We begin with a 63-residue helical minibinder, modelled against a LysR substrate-binding domain-containing protein.

The target: MRIPGQQRRLDPDEVGHRAGVFVEAIRDGDMDLAWSMLSKETRGMRMGVWATRNDIDMQHAYRAAYDSGHPMRDSMLSDFRTTVLRNWPLEDLSDLGVAPTNYVDDDHAFAFLPFGMTENATRTVHRRLMSGIILPMLWESGQWQVDLPSWRFMEVEPQG

The starting design: MTVAEKLRAKRAEFLRTRDLEINDEASALAIQLYREAPGDEDKREEARKFFSLSFEFYFELGQ

The two are predicted to dock like this:
């Protein structure tokens, strides 16, 4: 007999693990993996911005976003990684923890990845303003995907 | 009509017709809106929302 509620989507560790893998992929330059972990909406938005900024024909842009073998794929992925690193430099991505997931509903959650280093460097009031990264997550096609349509990471103040 | 108003009208026409040519016309308006609005996040968000809608349409065609 199967235990009720035994779905991957409601596994308490699944969302945080996926978010961690995504951030590690960005950090390590595994950009095909990071791209595959974005929601379809986020991929479409990033593709369109990249194509617009670089005067890329939309037919080629769709193919680059869709097909990992497309000649312009690396240009698209480089633009995506640059956008992420503009908001979160590599130093901020190198020492992230994993915290409990905040579920909104069956298909929506927020992953919280706290910065692991908070002592000595900043003991001022501003220390409370730099606690970690929040990644909105969407259950899509059997996976928890990163869902950042406006492409901003959110800062979370320390608890307490 | 502003570019944003033209985009909204063309997007509505696309959703009604599901016509590839209408999608292409709306894409051109979204590109124009994004380019003409540096620093205007609301307009850029509107353009990005259409890029996503368009991507989803082409993704389905590629299936």
């Amino acid at each position: 007999m199967r235990i009720p509620g035994q779905q991957r989507r409601l596994d308490p560790d699944e969302v945080g693990h996926r978010a961690g893998v995504f951030v590690e992929a960005i950090r390590d330059g595994d950009m095909d993996l990071a791209w595959s972990m974005l929601s379809k909406e986020t991929r479409g938005m990033r593709m369109g911005v990249w194509a617009t900024r670089n005067d890329i024909d939309m037919q080629h842009a769709y193919r680059a976003a869709y097909d990992s073998g497309h000649p312009m794929r690396d240009s698209m992925l480089s633009d995506f990684r640059t956008t992420v690193l503009r908001n979160w430099p590599l130093e901020d991505l190198s020492d992230l923890g994993v915290a409990p997931t905040n579920y909104v509903d069956d298909d929506h959650a927020f992953a919280f990845l706290p910065f692991g280093m908070t002592e000595n460097a900043t003991r001022t009031v501003h220390r409370r303003l730099m606690s970690g990264i929040i990644l909105p997550m969407l259950w899509e096609s059997g996976q928890w995907q990163v869902d950042l349509p406006s492409w901003r990471f959110m800062e979370v103040e320390p608890q307490g | 009509m502003t570019v944003a108003e033209k985009l909204r009208a063309k997007r509505a026409e696309f959703l009604r017709t599901r016509d590839l040519e209408i999608n292409d016309e709306a894409s051109a308006l979204a590109i124009q809106l994004y380019r003409e609005a540096p620093g205007d996040e609301d307009k850029r968000e509107e353009a990005r929302k259409f890029f996503s809608l368009s991507f989803e349409f082409y993704f389905e065609l590629g299936q």

The binder sat on two of its helices. Helix 2 brought I31, Y34 and R35 around target T52, while helix 3 lay across target residues from K40 to V49 and reached the target tyrosines Y62 and Y66. All structures and binding effects here are model predictions, not experimental results. Each variant was built on, and compared with, the best design up to that point, which we will call the reference.

## Variant 1: S54V/F55A

On helix 3, binder S54 hydrogen-bonded to target Y62, and binder F55 rested against target R43, G44, M47 and A65. Given S54V/F55A, the variant was expected to fall short of the reference in binding the target. No reliable pose emerged. A hydroxyl and an aromatic ring had gone together, so neither loss could be blamed alone.

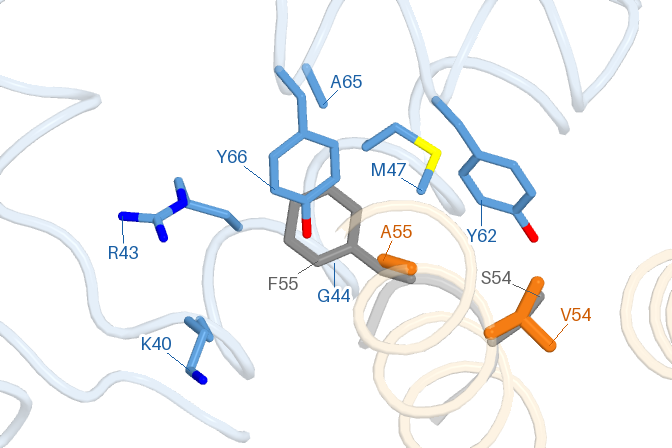
S54V/F55A, with old side chains in gray, new ones in orange and target residues, including M47, Y62 and Y66, in blue. Throughout, dashed lines are the polar contacts of just the one model drawn; some don't hold up in repeat predictions, and the text doesn't count them.

## Variant 2: G62D

Near the end of helix 3, the backbone of binder G62 hydrogen-bonded to target Y66. Against the target, the G62D variant was predicted to perform worse than the reference. Its placement was uncertain, leaving no contacts to explain why.

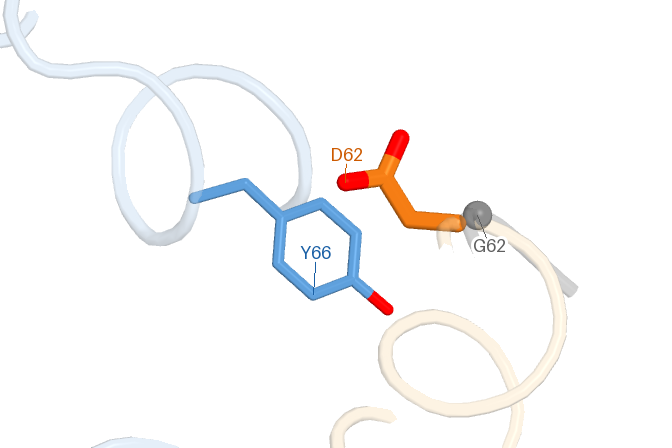
G62D beside target Y66.

## Variant 3: F51T/G62Y

Binder F51 lay over target G48, and binder G62 had its backbone bond to target Y66. The F51T/G62Y substitutions reduced predicted affinity, and the binder found no dependable position. A small, polar threonine may cover the flat surface at a glycine poorly, though the added tyrosine could also have been responsible.

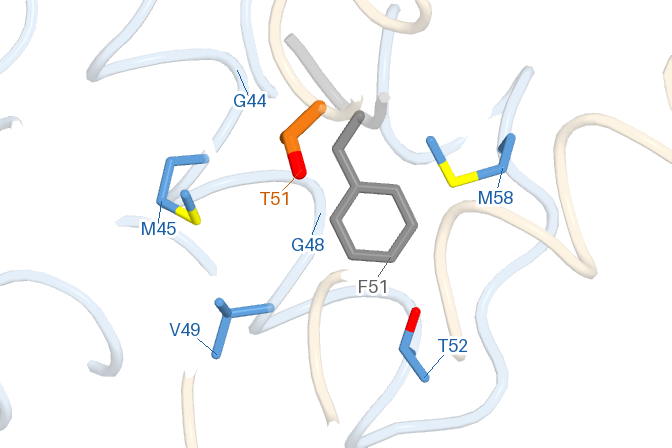
F51T with target G48, V49 and M58.

## Variant 4: F51M/F59L

Two binder rings were replaced: F51, over target G48, and F59, against target K40 and Y66. Upon F51M/F59L, the modelled complex formed less readily, without a well-defined pose. Both replacements were hydrophobic, suggesting that shape mattered at one or both sites.

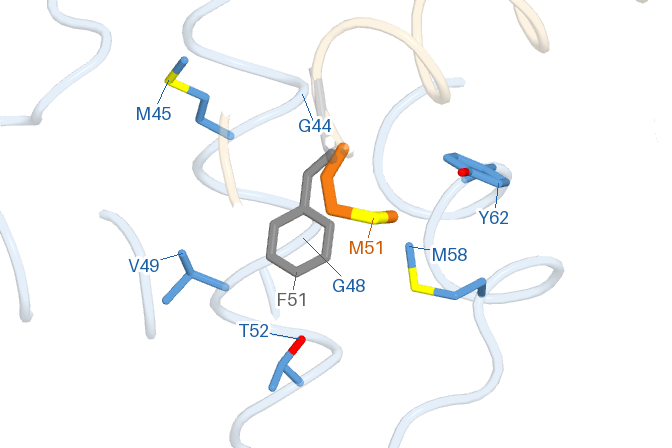
F51M laid onto the earlier design's pose, near target G48, V49 and M58.

## Variant 5: S27L

On helix 2, binder S27 only grazed target Y62. Given S27L, the variant was expected to surpass the reference in binding, and it became the new reference. The leucine settled against target M58. Elsewhere, binder F51 gained contact with target V49 and M58, and binder R44 formed a salt bridge with target E157. In this setting, closer nonpolar packing around the methionine probably helped.

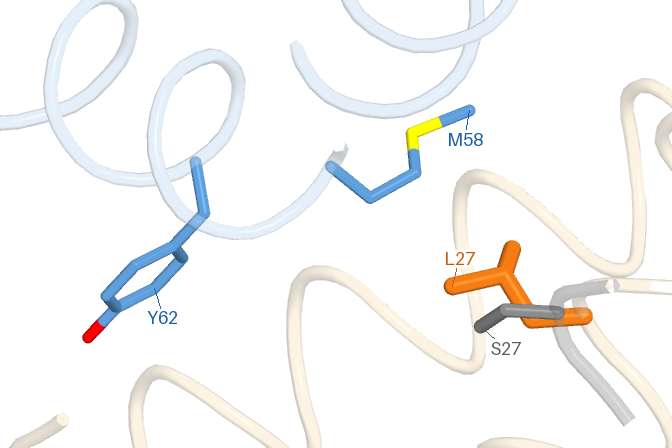
S27L with target M58 and Y62.

## Variant 6: R44P

Binder R44, on helix 3, held that salt bridge to target E157. The R44P variant performed worse than the reference in predicted binding and could not be placed reliably. Proline removes both the charge and a backbone hydrogen-bond donor, so it may have disturbed the helix as well as the ion pair.

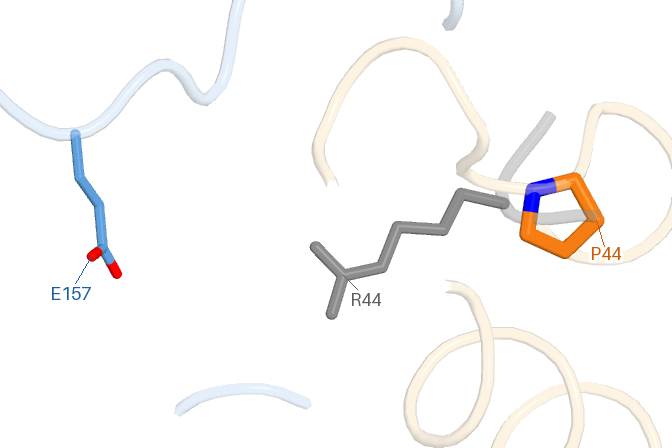
R44P beside target E157.

## Variant 7: S52N

Binder S52 sat against target E41 and G44, hydrogen-bonding to the glutamate's backbone. The S52N substitution sharply reduced computed affinity, and no trustworthy pose remained. So close to the target's main chain, there was probably too little room for asparagine.

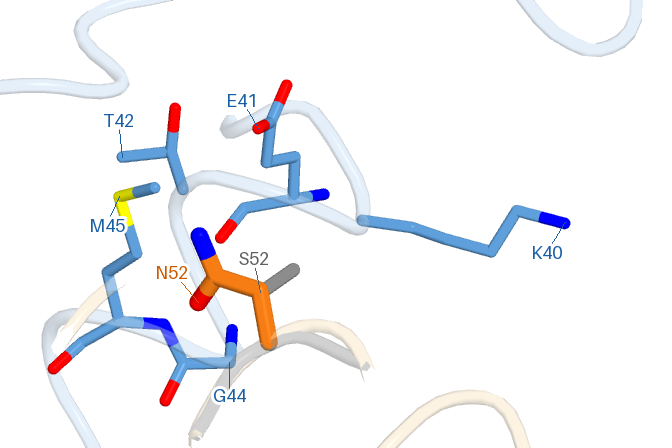
S52N laid onto the earlier design's pose, near target E41, G44 and M45.

## Variant 8: F55A

Binder F55 touched target R43, G44, M47, Y62, A65 and Y66. Upon F55A, the complex was predicted to form far more readily, and the mutation was carried forward. Alanine only brushed target G44, M47, Y62 and Y66. Binder I31 also lost its packing against target T52, and binder Y58 its hydrogen bond to target Q59.

Thinner contacts do not explain the gain, although the rigid ring may have been awkward to seat. The same mutation had been part of the unsuccessful variant 1, but there it came with S54V and without S27L.

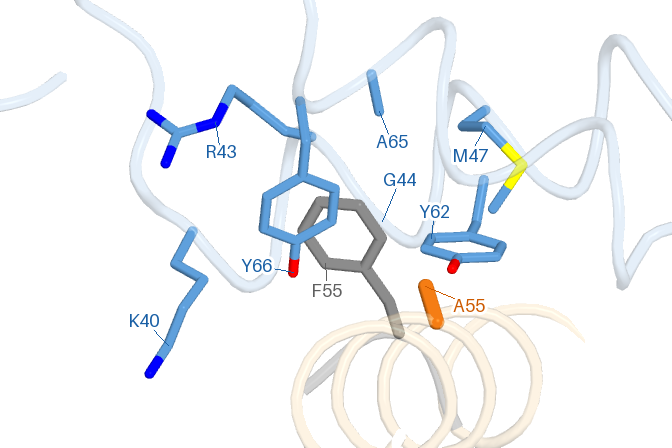
F55A among target G44, M47, Y62 and Y66.

## Variant 9: S52A/F59D

Binder S52 bonded to the backbone of target E41 and also touched target G44 and M45, while binder F59 leaned on target Y62 and Y66. Given S52A/F59D, the variant was expected to roughly equal the reference in binding, and it was not kept. The alanine still met target E41 and G44, and the aspartate both tyrosines. Apparently neither the hydroxyl nor the ring was essential here.

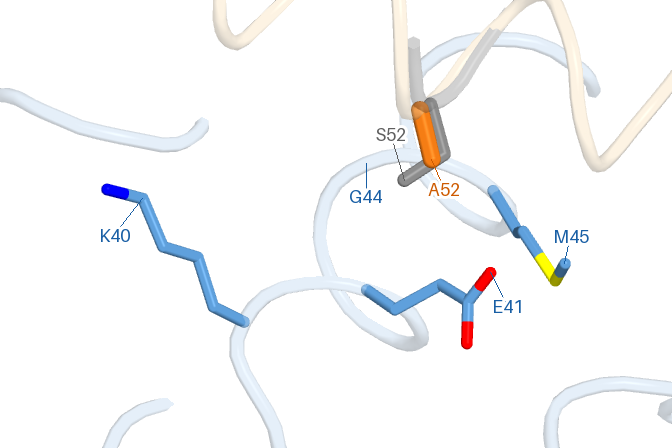
S52A with target E41, G44 and M45.

## Variant 10: R35P

On helix 2, binder R35 lay against target T52, hydrogen-bonded to its backbone and formed a salt bridge with target D55. The R35P variant was predicted to perform far worse than the reference. It had no settled pose, plausibly because proline both removed those interactions and distorted the helix.

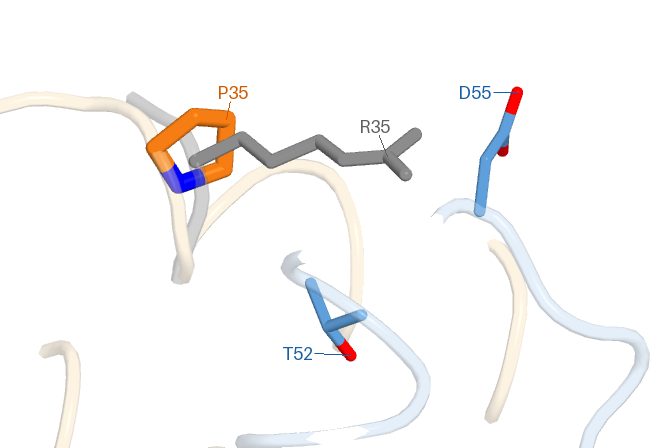
R35P laid onto the earlier design's pose, beside target T52 and D55.

## Variant 11: I31Q/A37S

Binder I31 now made only light contact with target T52, and binder A37, in a loop, had no steady partner. The I31Q/A37S substitutions enhanced predicted affinity, and both joined the reference. Binder Q31 packed against target T52 and hydrogen-bonded to it, while binder Y34 reached target E155. The new serine made no lasting contact. An amide suits a threonine's hydroxyl, making glutamine the likelier contributor, but neither mutation was tried alone.

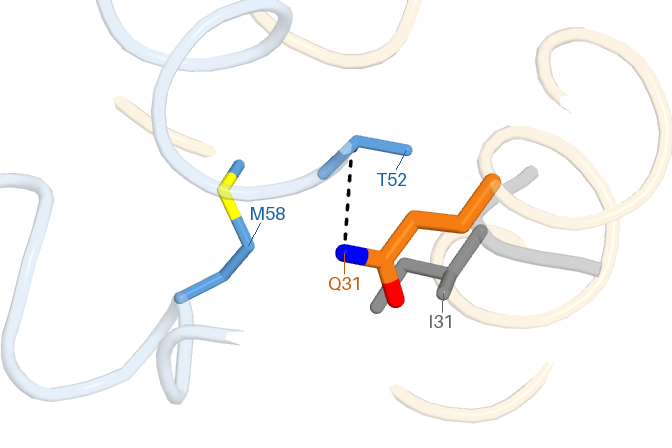
I31Q with target T52 and M58.

## Variant 12: G62D

In this reference, binder G62 just skimmed target Y62. Upon G62D, the modelled complex formed about as readily, so the reference stayed. The aspartate hydrogen-bonded to target Y62 and made a salt bridge with target R63, and binder R44 paired with target E155. The cost of taking water away from charged groups may have offset these gains. Recall that G62D had been unfavorable in the starting design, so its effect depended on the surrounding sequence.

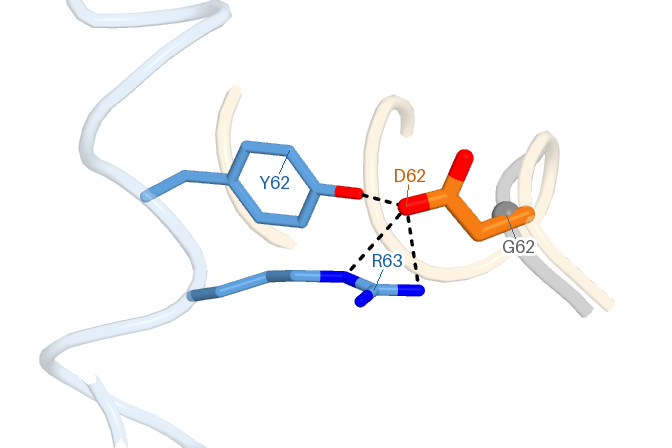
G62D with target Y62 and R63.

## Variant 13: S52A

Binder S52 still touched target E41 and G44 and bonded to the former's backbone. Given S52A alone, the variant was expected to bind about as well as the reference, and it was set aside. Alanine kept both packing contacts without the hydrogen bond, while binder Y34 lost its hold on target E155, and binder R44 its bridge to target E157. Taken with S52N, this suggested that smallness mattered more than polarity.

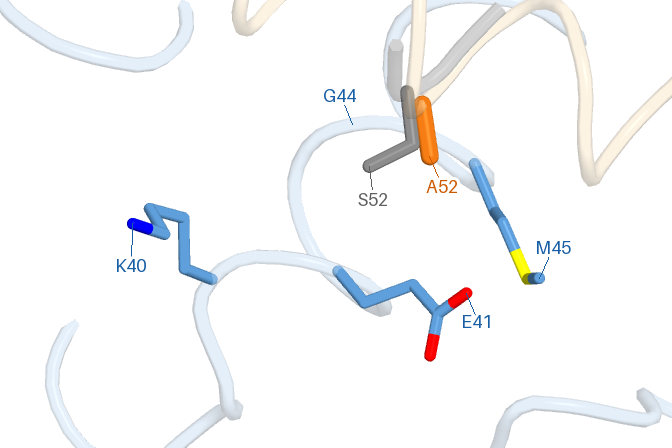
S52A near target K40, E41, G44 and M45.

## Variant 14: Y34K/E41Q/K49F

Binder Y34 touched target V49 and hydrogen-bonded to target E155. Binder E41 lay against target R152, near the like charge of target E155, and binder K49 rested on target M45. In predicted binding, the Y34K/E41Q/K49F variant performed far worse than the reference, with no convincing pose. Losing the tyrosine's packing is one plausible cause, but the three effects could not be separated.

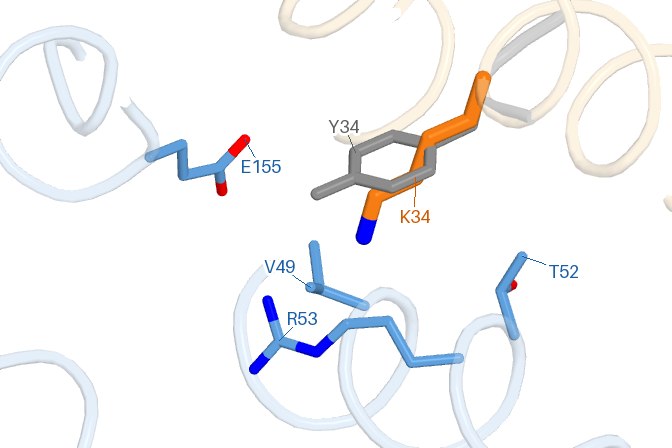
Y34K laid onto the earlier design's pose, near target V49, T52 and E155.

## Variant 15: L27S/E45M/G62D

Binder L27 touched target M58, binder E45 formed a salt bridge with target R152, and binder G62 grazed target Y62. The L27S/E45M/G62D substitutions enhanced computed affinity, and all three were carried forward.

The restored serine still met target M58, the methionine lay against target S150, and the aspartate packed and hydrogen-bonded with target Y62. Binder Q31 added contact with target M58 and a bond to the backbone of target I56. Binder Y34 exchanged target E155 for target T52, and binder R35 lost its bridge to target D55. Since leucine had helped earlier and G62D alone had not, E45M is a tempting explanation, but no variant isolated it.

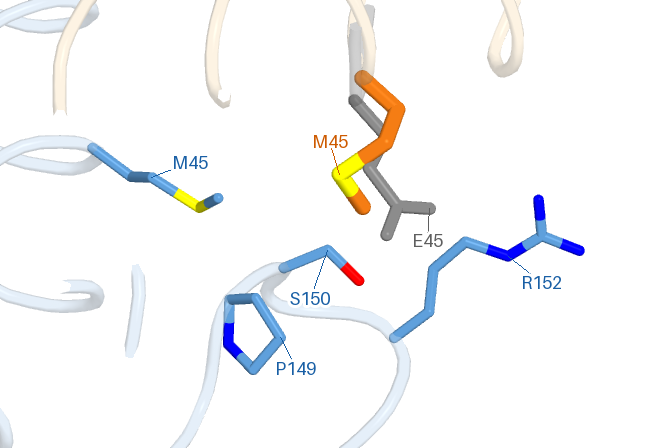
Binder E45M with target P149, S150 and R152.

## Variant 16: Q31Y

Binder Q31 now hydrogen-bonded to target T52 and the backbone of target I56, and touched target M58. Upon Q31Y, the complex was predicted to form far less readily, and its arrangement was unresolved. A bulky, rigid ring probably could neither fit there nor reproduce the amide's bonds.

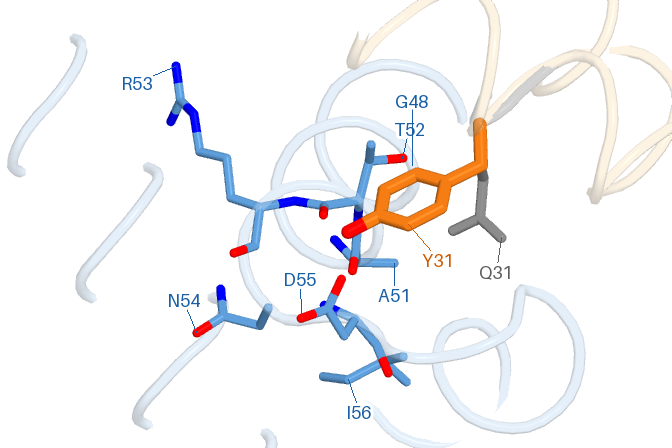
Q31Y laid onto the earlier design's pose, near target T52, D55 and I56.

## Variant 17: S27W/A55L/F59Y

Binder S27 touched target M58, binder A55 met target M47, and binder F59 lay against target Y62 and Y66. Given S27W/A55L/F59Y, the variant was expected to roughly match the reference in binding, and it was not adopted.

Tryptophan spread over target M47, A51, D57, M58 and A61, leucine filled much of the site once occupied by binder F55, and tyrosine kept only target Y66. Binder R48 traded its bond to the backbone of target P149 for a salt bridge with target E155, and binder S52 regained its backbone partner, target E41. Binder Q31, however, lost its bond to target T52 and its contact with target M58. Gains and losses may have cancelled.

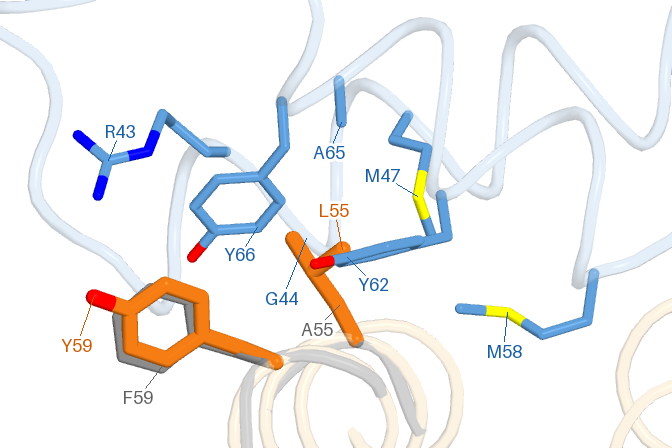
A55L/F59Y among target G44, M47, Y62 and Y66.

## What the predictions favor

The best design overall was variant 15, predicted to bind far better than the start. It carried I31Q/A37S/E45M/F55A/G62D, with position 27 back at serine.

Its sequence: MTVAEKLRAKRAEFLRTRDLEINDEASALAQQLYRESPGDEDKRMEARKFFSLSAEFYFELDQ

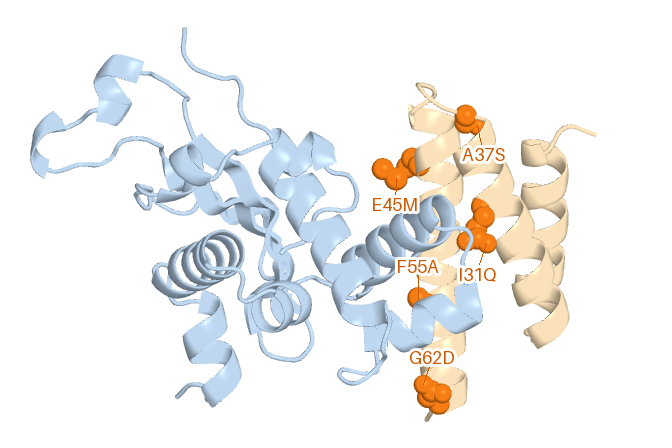
The whole final complex, with the target in pale blue, the binder in pale orange and side chains that differ from the start as orange spheres.

In this confidently modelled interface, binder Q31, Y34 and R35 surrounded target T52. Binder R48, K49 and F51 covered target M45, G48 and V49, while binder Y58, F59 and D62 gathered around target Y62.

On the binder, the predictions favor a slender hydrogen-bonding side chain at 31, serine or alanine at 52, and alanine over phenylalanine at 55, where leucine was tolerated in combination. They lean toward aromatic rings at 34 and 51 and methionine at 45, although that evidence came only from combined mutations. Positions 27 and 59 appeared more permissive, and the value of aspartate at 62 depended on context.

They disfavor proline at helical positions 35 and 44, tyrosine at 31 and asparagine at 52. Above all, they favor fit over bulk, since a side chain that touched more of this target did not reliably improve predicted binding.